# Shaping a minibinder against a DUF5063 protein

A phenylalanine in a loop, with acidic residues for neighbours, stands out at this site on the DUF5063 domain-containing protein from Terrabacteria group bacterium ANGP1. The binder is a 65-residue minibinder. Every complex described here is a computed model, and every binding outcome is predicted from such models rather than measured.

Target sequence: MSDENRRIYEDFTGRVNRFMRVVAEAEQLPTFEFLTRVGQAIADLYSGAMGLPDVEPETDTNAPEPESAGSIYGILRDKLGSADDYWKVFDSTEKEEPAHASLADDISDIHHDLSKGLRLAEHGASPSEIIWLWRDLFQSHWGDHAVGAIDAIYWRLRPRWLQT

Starting binder: DELIERFLARLRRVDPETADRMRELLRTSAYARRVARETAEDVERDPRQIERGLAKVKWLLRHLR

The predicted pose of the binder on its target:
Amino acid sequence: MSDENRRIYEDFTGRVNRFMRVVAEAEQLPTFEFLTRVGQAIADLYSGAMGLPDVEPETDTNAPEPESAGSIYGILRDKLGSADDYWKVFDSTEKEEPAHASLADDISDIHHDLSKGLRLAEHGASPSEIIWLWRDLFQSHWGDHAVGAIDAIYWRLRPRWLQT
Amino acid sequence: DELIERFLARLRRVDPETADRMRELLRTSAYARRVARETAEDVERDPRQIERGLAKVKWLLRHLR
């Protein structure tokens, strides 16, 4: 694996860890601060994921599935309350009606997908296998949740920013 | 997969044609099956996610064979 790809892996793992820390602290943070910090962390993840290289996995590691995101989802749902709900056209390149979405669901799905890569790392998977997994899941799953979450968070914070 | 079957049944209540086409796609696409399972889990936790699930399925049907 190239030195550049190792640096990308280490940088992206740092972004993953910062996101995980904000989620772990959700109950201790005021909602406004939580949304600010998780929004920053998700934006960092999105930016980093766009730069993940198309690599071949060097290992084929069997790791236990991470625990269900159910407890995290419930915690976030309770914390966010009415701030959890938003409406979004799934593919904004199409003229479609908005669909209901959940910010708690978005954060939980991102958390679950990224946890899979951390579990692989704990079980000795190579950086190339982990990059491949995170990039694949970004393209197929957590990426759309990241976009939705950023949009929802912006509009939830905007009234607070614009208050006099 | 019982989870996917429940999801398809819920989807069919909203859009029968889309649900039937998705069932056919699931026979031949491992990727579509992964998406269905992920979406089914979301809908099980929050039935309102069926709206987003329908949008995901329509996207798959437009872009996969």

Below, residues numbered up to 65 are the binder's, and those with higher numbers are the target's. Each variant is made from the running best, initially the starting binder, and compared with it.

## Helix 4 and the target's Phe90 loop

What does E51L/K56L do in binder helix 4?

Prediction: Binding is reduced. Glu51 rests against target Ala99 and His100 and hydrogen-bonds to the His100 backbone, whereas Leu51 only grazes Ala99. Leu56 keeps the lysine's contact with Phe90. Binder Trp59 also loses a hydrogen bond to Asp91, although Asp42 and Arg48 gain polar contacts. The lost bonds may outweigh those gains, but neither mutation is tested alone.

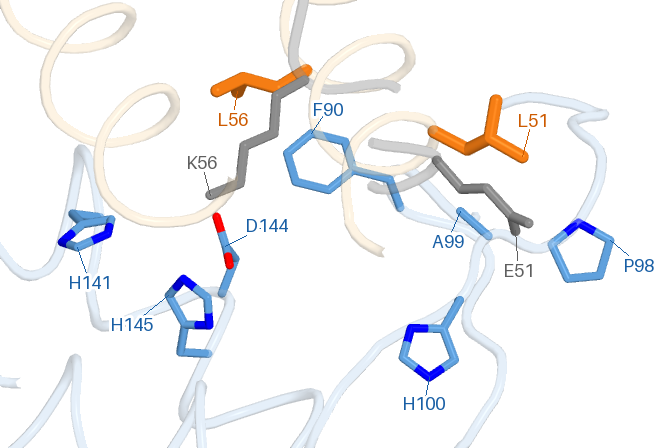
E51L/K56L near target Phe90, Ala99 and His100, with old side chains gray, new ones orange and target residues blue. Each close-up shows one of several predicted models, with close polar atoms joined by dashes; the text follows the consensus of the predictions, so the two can differ.

How does A55V/H63E fare in the same helix?

Prediction: The pair is expected to impair binding. Ala55 lies against target Phe90, and His63 brushes Asp91. Valine could crowd the ring, or glutamate could repel the aspartate, but the variant cannot be placed reliably enough to tell.

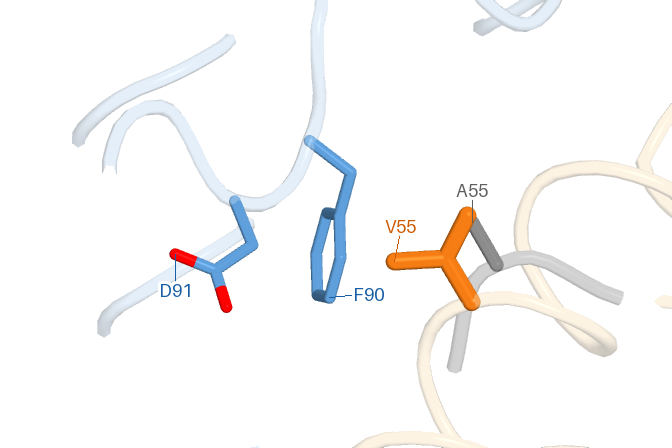
A55V beside target Phe90 and Asp91.

## The binder's arginines and the acidic surface

What follows from R45H in helix 3?

Prediction: Modelled binding is weaker. Arg45 leans on target Tyr73 and forms salt bridges with Asp105 and Asp109. Histidine is shorter and mostly uncharged, so it probably cannot replace those bridges, though the variant's placement is uncertain.

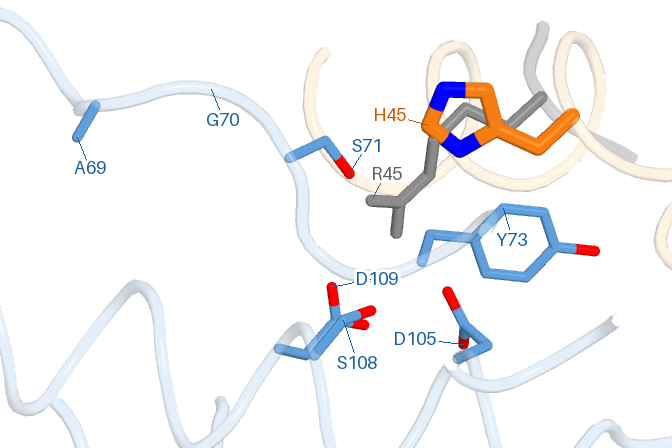
R45H among target Tyr73, Asp105 and Asp109.

What about R45M/R48H, which also alters the loop between helices 3 and 4?

Prediction: Computed binding is greatly reduced, and no dependable arrangement emerges. Methionine cannot form the salt bridges of Arg45, while histidine replaces an arginine that pairs with target Asp85 and contacts His100. Removing two positive charges opposite an acidic surface is a likely cause.

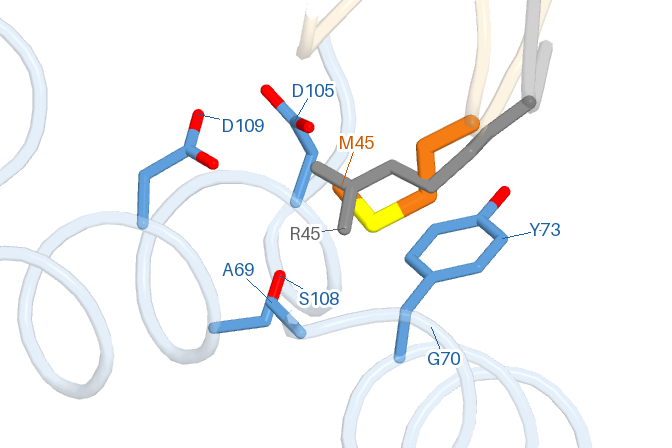
R45M with target Tyr73, Asp105 and Asp109.

What does R48S do by itself?

Prediction: It is expected to weaken binding. Ser48 hydrogen-bonds to target His100 but gives up the Asp85 salt bridge, and binder Glu51 loses its Ala99 contact and backbone hydrogen bond. Arginine thus seems useful here despite the like charge of nearby target Arg77.

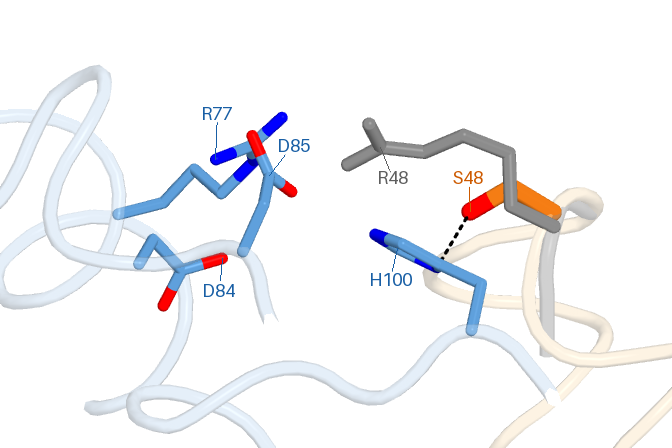
R48S near target Arg77, Asp85 and His100.

How does R62N, near the end of helix 4, affect the design?

Prediction: The mutation is strongly deleterious in the model. Arg62 forms a salt bridge with target Glu96, which the short, neutral asparagine cannot reproduce. The binder's position becomes uncertain, suggesting that this bridge helps anchor the helix.

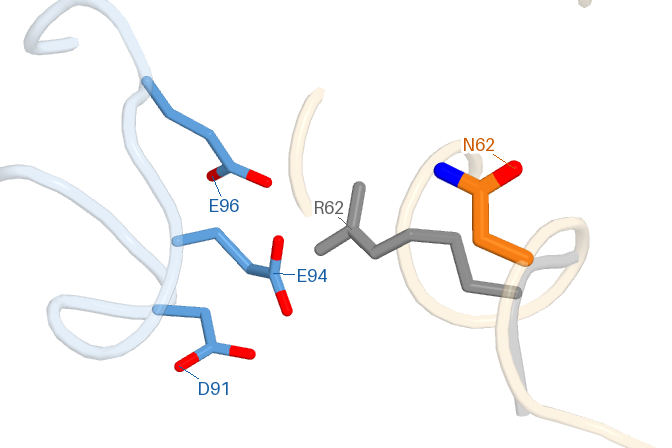
R62N opposite target Asp91, Glu94 and Glu96.

What happens with R34M/D46Y, in helix 3 and the following loop?

Prediction: Computed binding is reduced. Arg34 pairs with target Asp136 and hydrogen-bonds to Ser140, while Asp46 sits near the like-charged Asp84. The variant removes an attraction and a possible repulsion while adding a bulky ring. Without a trustworthy structure, these effects cannot be separated.

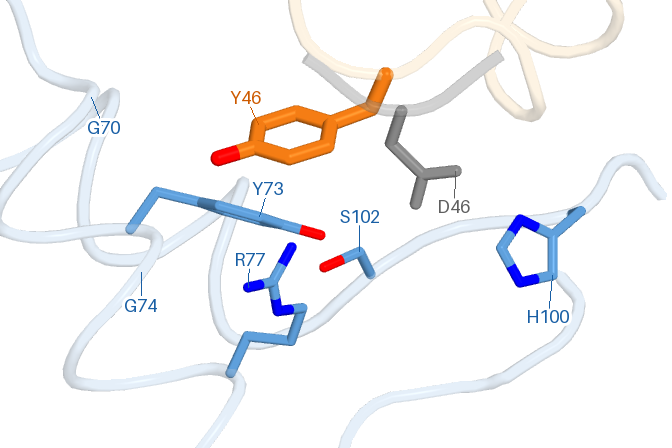
D46Y near target Tyr73, Arg77 and His100.

What if a loop mutation joins R62N, giving Q49E/R62N?

Prediction: Modelled binding is much weaker, and the complex is poorly defined. Gln49 lightly contacts target His100, Ala101, Ser102 and Asp105, so glutamate might meet repulsion from that aspartate. However, R62N alone already causes a large loss, leaving the effect of Q49E unknown.

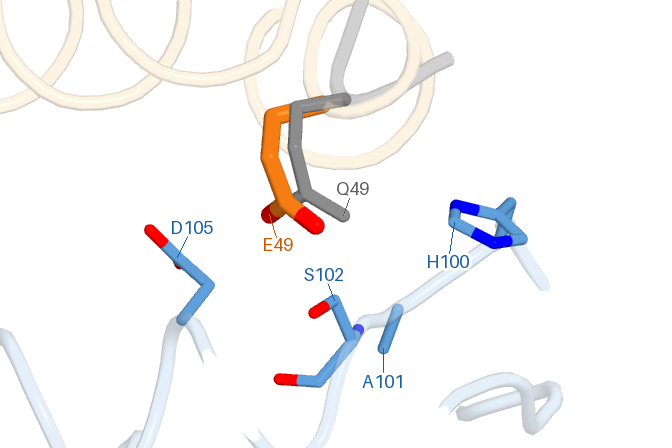
Q49E beside target His100, Ala101, Ser102 and Asp105.

How does R34S fare alone?

Prediction: Computed binding is essentially unchanged. Serine loses both the salt bridge to target Asp136 and the hydrogen bond to Ser140, so these appear dispensable, perhaps because water competes well for such partners. This hints, without proof, that D46Y contributes to the loss in R34M/D46Y. The starting binder remains the running best.

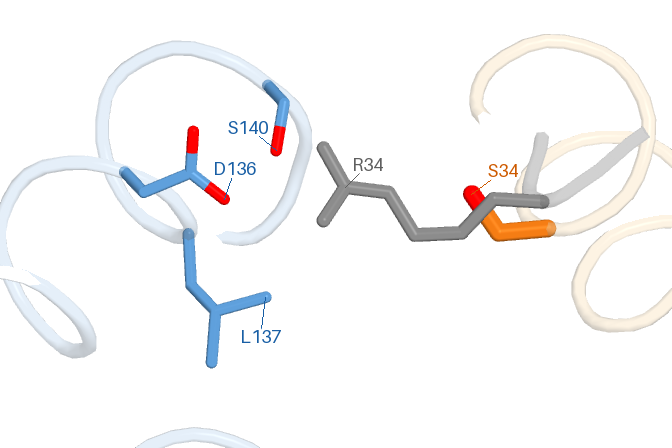
R34S near target Asp136, Leu137 and Ser140.

## Around target Phe90, Ala99 and His100

What does R52M do in helix 4?

Prediction: Modelled binding is improved, and this variant becomes the running best. Arg52 forms salt bridges with target Asp106 and Asp144, plus hydrogen bonds to His145 and the Asp144 backbone. Met52 instead nestles against Lys88, Phe90 and Ala99. A flexible nonpolar chain may suit this spot because it avoids the cost of stripping water from a charge. The gain comes even though binder Glu51 loses its hydrogen bond to His100.

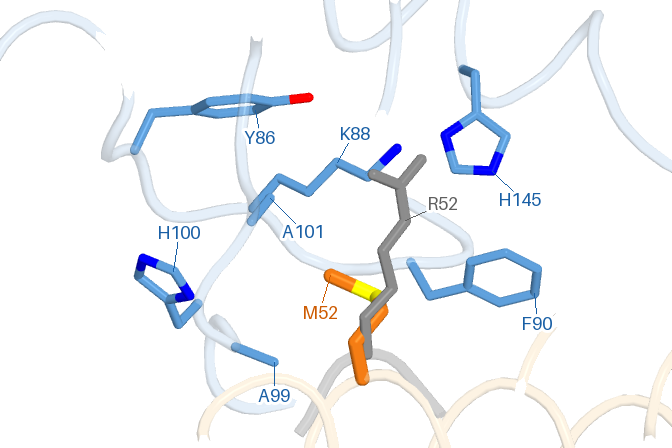
R52M among target Lys88, Phe90, Ala99 and His145.

With Met52 in place, what is the effect of E51Y?

Prediction: The mutation is expected to be neutral and is not kept. Glu51 now only grazes target Ala99, and tyrosine does the same, so the larger ring apparently finds no additional surface to cover.

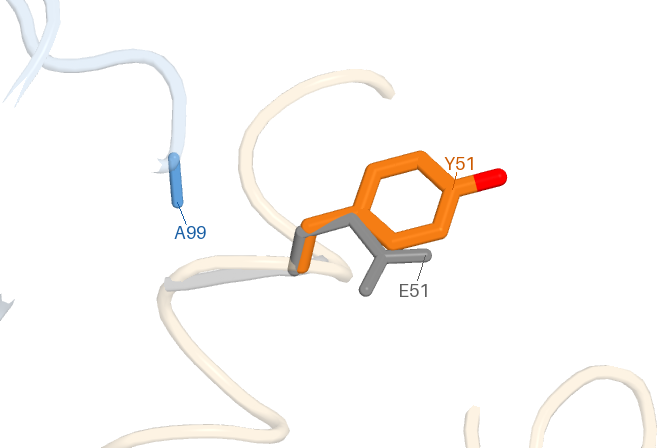
E51Y beside target Ala99.

How does R48H/R62N behave in this background?

Prediction: It severely impairs computed binding. His48 still touches target His100 but lacks the Asp85 bridge. Asn62 makes no lasting contact, whereas Arg62 lies against Glu94 and pairs with Glu96. The binder shifts, separating Met52 from Ala99 and both Tyr31 and Arg34 from Ser140. Methionine at 52 evidently does not offset these losses.

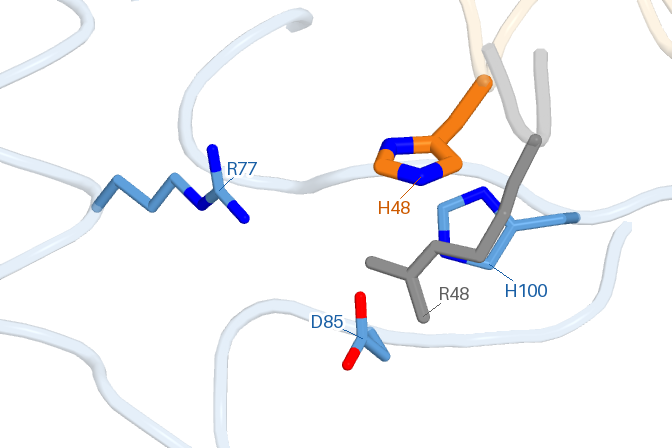
R48H near target Arg77, Asp85 and His100.

What comes of A55F/W59Y in helix 4?

Prediction: Modelled binding stays about the same, and the pair is not carried forward. Ala55 by now only skims target Phe90, while Phe55 contacts Phe90, Glu96, Glu97 and Ala99. Tyr59 stays against Phe90 and Asp91 but loses the tryptophan's hydrogen bond to Asp91, which gains a salt bridge with binder Arg62. Gains and losses may cancel. Since phenylalanine fits here, size alone is a poor explanation for the earlier A55V/H63E result.

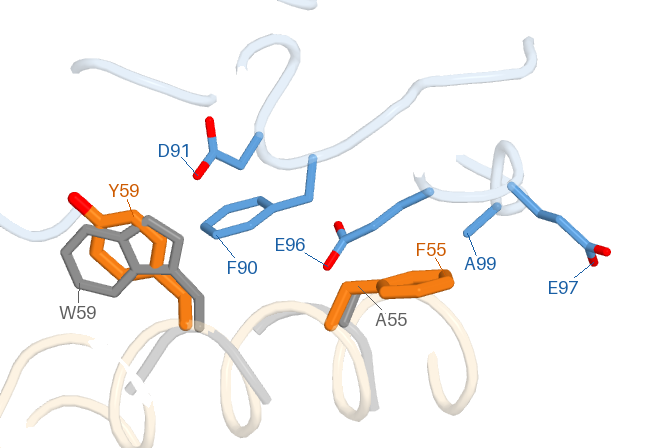
A55F/W59Y with target Phe90, Asp91, Glu96 and Ala99.

What does Y31V/K56F do, with a mutation in each interface helix?

Prediction: The pair is expected to weaken binding. Val31 loses the tyrosine's contact with target Ser140, and the Arg34 hydrogen bond to that serine also disappears. Phe56 meets Phe90, as lysine does. New polar contacts from binder Asp42, Asp46 and Arg48 apparently fail to compensate, and either mutation could be responsible.

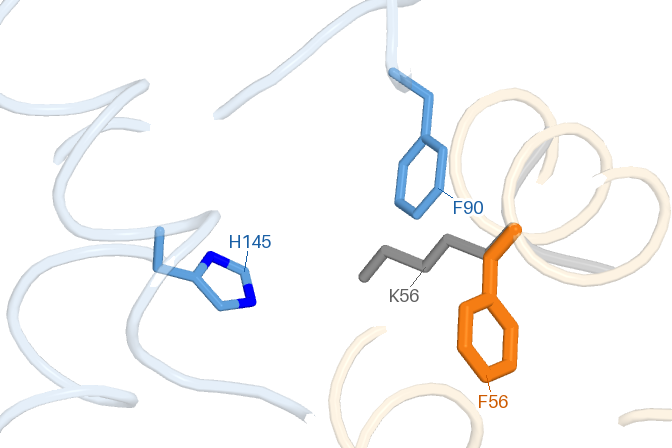
K56F near target Phe90 and His145.

And how does R48Q/K56L fare?

Prediction: Computed binding is sharply reduced. Gln48 contacts and hydrogen-bonds to target His100 but forms no salt bridge with Asp85, while Leu56 stays against Phe90. Elsewhere, binder Glu38 gains a bridge to Lys116 and Arg34 loses its Ser140 bond. The missing charge at 48 fits the R48S result, though the contacts do not explain why this loss is larger.

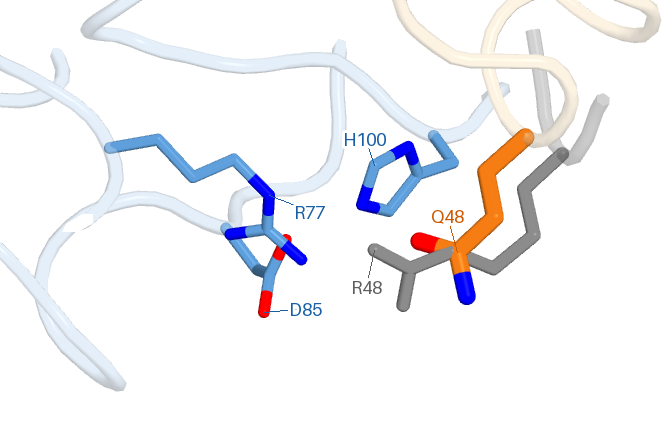
R48Q beside target Arg77, Asp85 and His100.

## Helix 3 and the target's helices

What is the effect of R45K/R62E?

Prediction: The pair is strongly deleterious in the model, which gives no reliable placement. Lysine keeps the charge at 45 but lacks the broad guanidinium group that engages target Asp105 and Asp109. Glu62 puts a negative charge where arginine faces Glu94 and Glu96. Given R62N, that reversal could account for the loss, so whether lysine serves at 45 remains open.

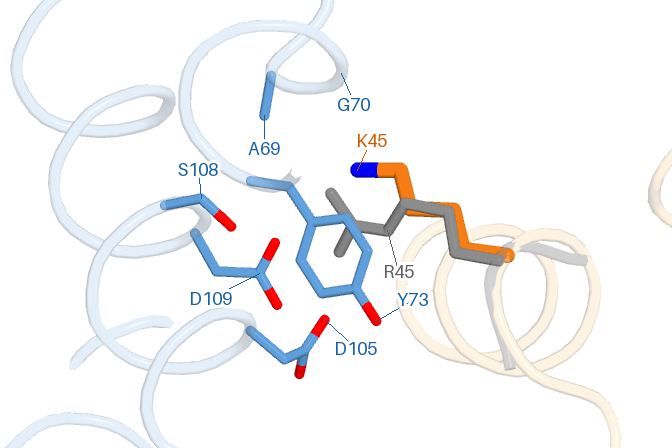
R45K, laid onto the earlier design's pose, near target Tyr73, Asp105 and Asp109.

What does E38P/T39N do within helix 3?

Prediction: It is expected to strengthen binding, and both mutations join R52M in the running best. Glu38 touches target His141 but lies near the like-charged Asp113. Pro38 keeps the His141 contact without the charge, which may explain the gain despite proline's tendency to disturb helices and the loss of the Arg34 bond to Ser140. Neither Thr39 nor Asn39 contacts the target consistently, although an indirect contribution cannot be excluded.

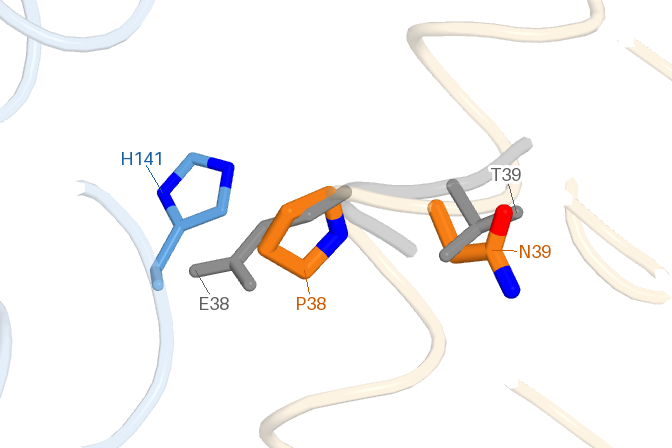
E38P/T39N near target His141.

What happens when that position changes again, in P38G?

Prediction: Modelled binding is weaker, so Pro38 stays. Glycine loses the contact with target His141, although binder Arg45 and Gln49 gain hydrogen bonds to Ser108 and His100, respectively. Both residues are uncharged, so proline's advantage probably lies in its contact surface or its rigidity.

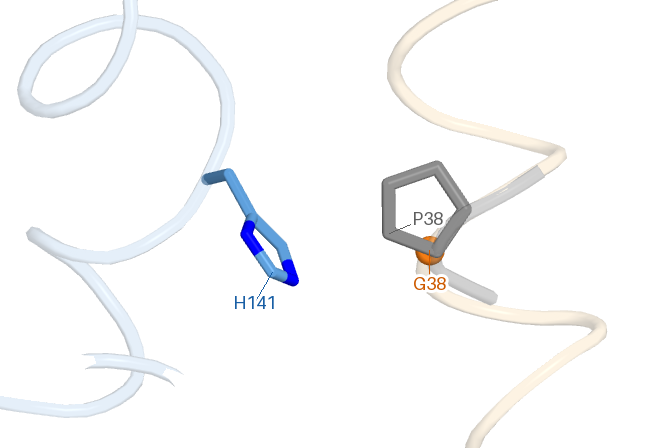
P38G beside target His141.

## The whole interface

The best design overall carries E38P/T39N/R52M. Its predicted binding is far stronger than that of the starting binder, and its interface is modelled with confidence.

Final binder: DELIERFLARLRRVDPETADRMRELLRTSAYARRVARPNAEDVERDPRQIEMGLAKVKWLLRHLR

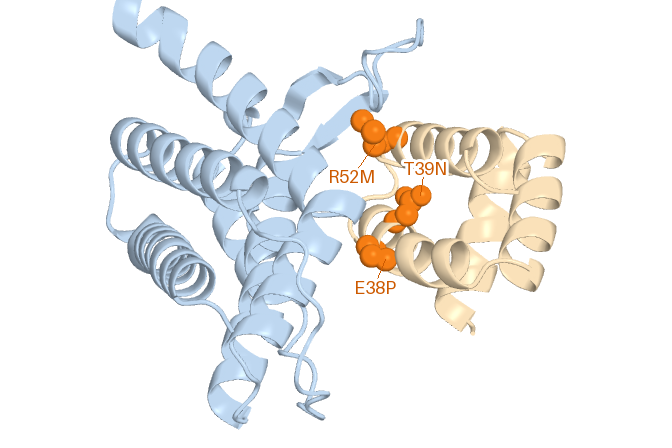
The final complex, with the target pale blue, the binder pale orange and the E38P/T39N/R52M side chains as orange spheres.

The predictions favor positive charge at particular binder positions: Arg45 facing target Asp105 and Asp109, Arg48 facing Asp85, and Arg62 facing Glu96. A single mutation at any of these reduces predicted binding, most severely at 62. Not every salt bridge matters equally, since Arg34 can give way to serine with little predicted change.

At 52 the predictions favor a flexible nonpolar side chain, methionine, against target Lys88, Phe90 and Ala99. At 38 they favor an uncharged residue that still reaches His141, here proline, introduced together with Asn39. Binder Lys56 and Trp59 complete the contacts around Phe90. Tyrosine is tolerated at 59 alongside Phe55, whereas every variant with a hydrophobic residue at 56 fares worse, though always with a second mutation present.

The models argue against neutralizing the arginines at 45, 48 and 62, placing an acid opposite the target's Glu94 and Glu96, or trimming position 38 to glycine.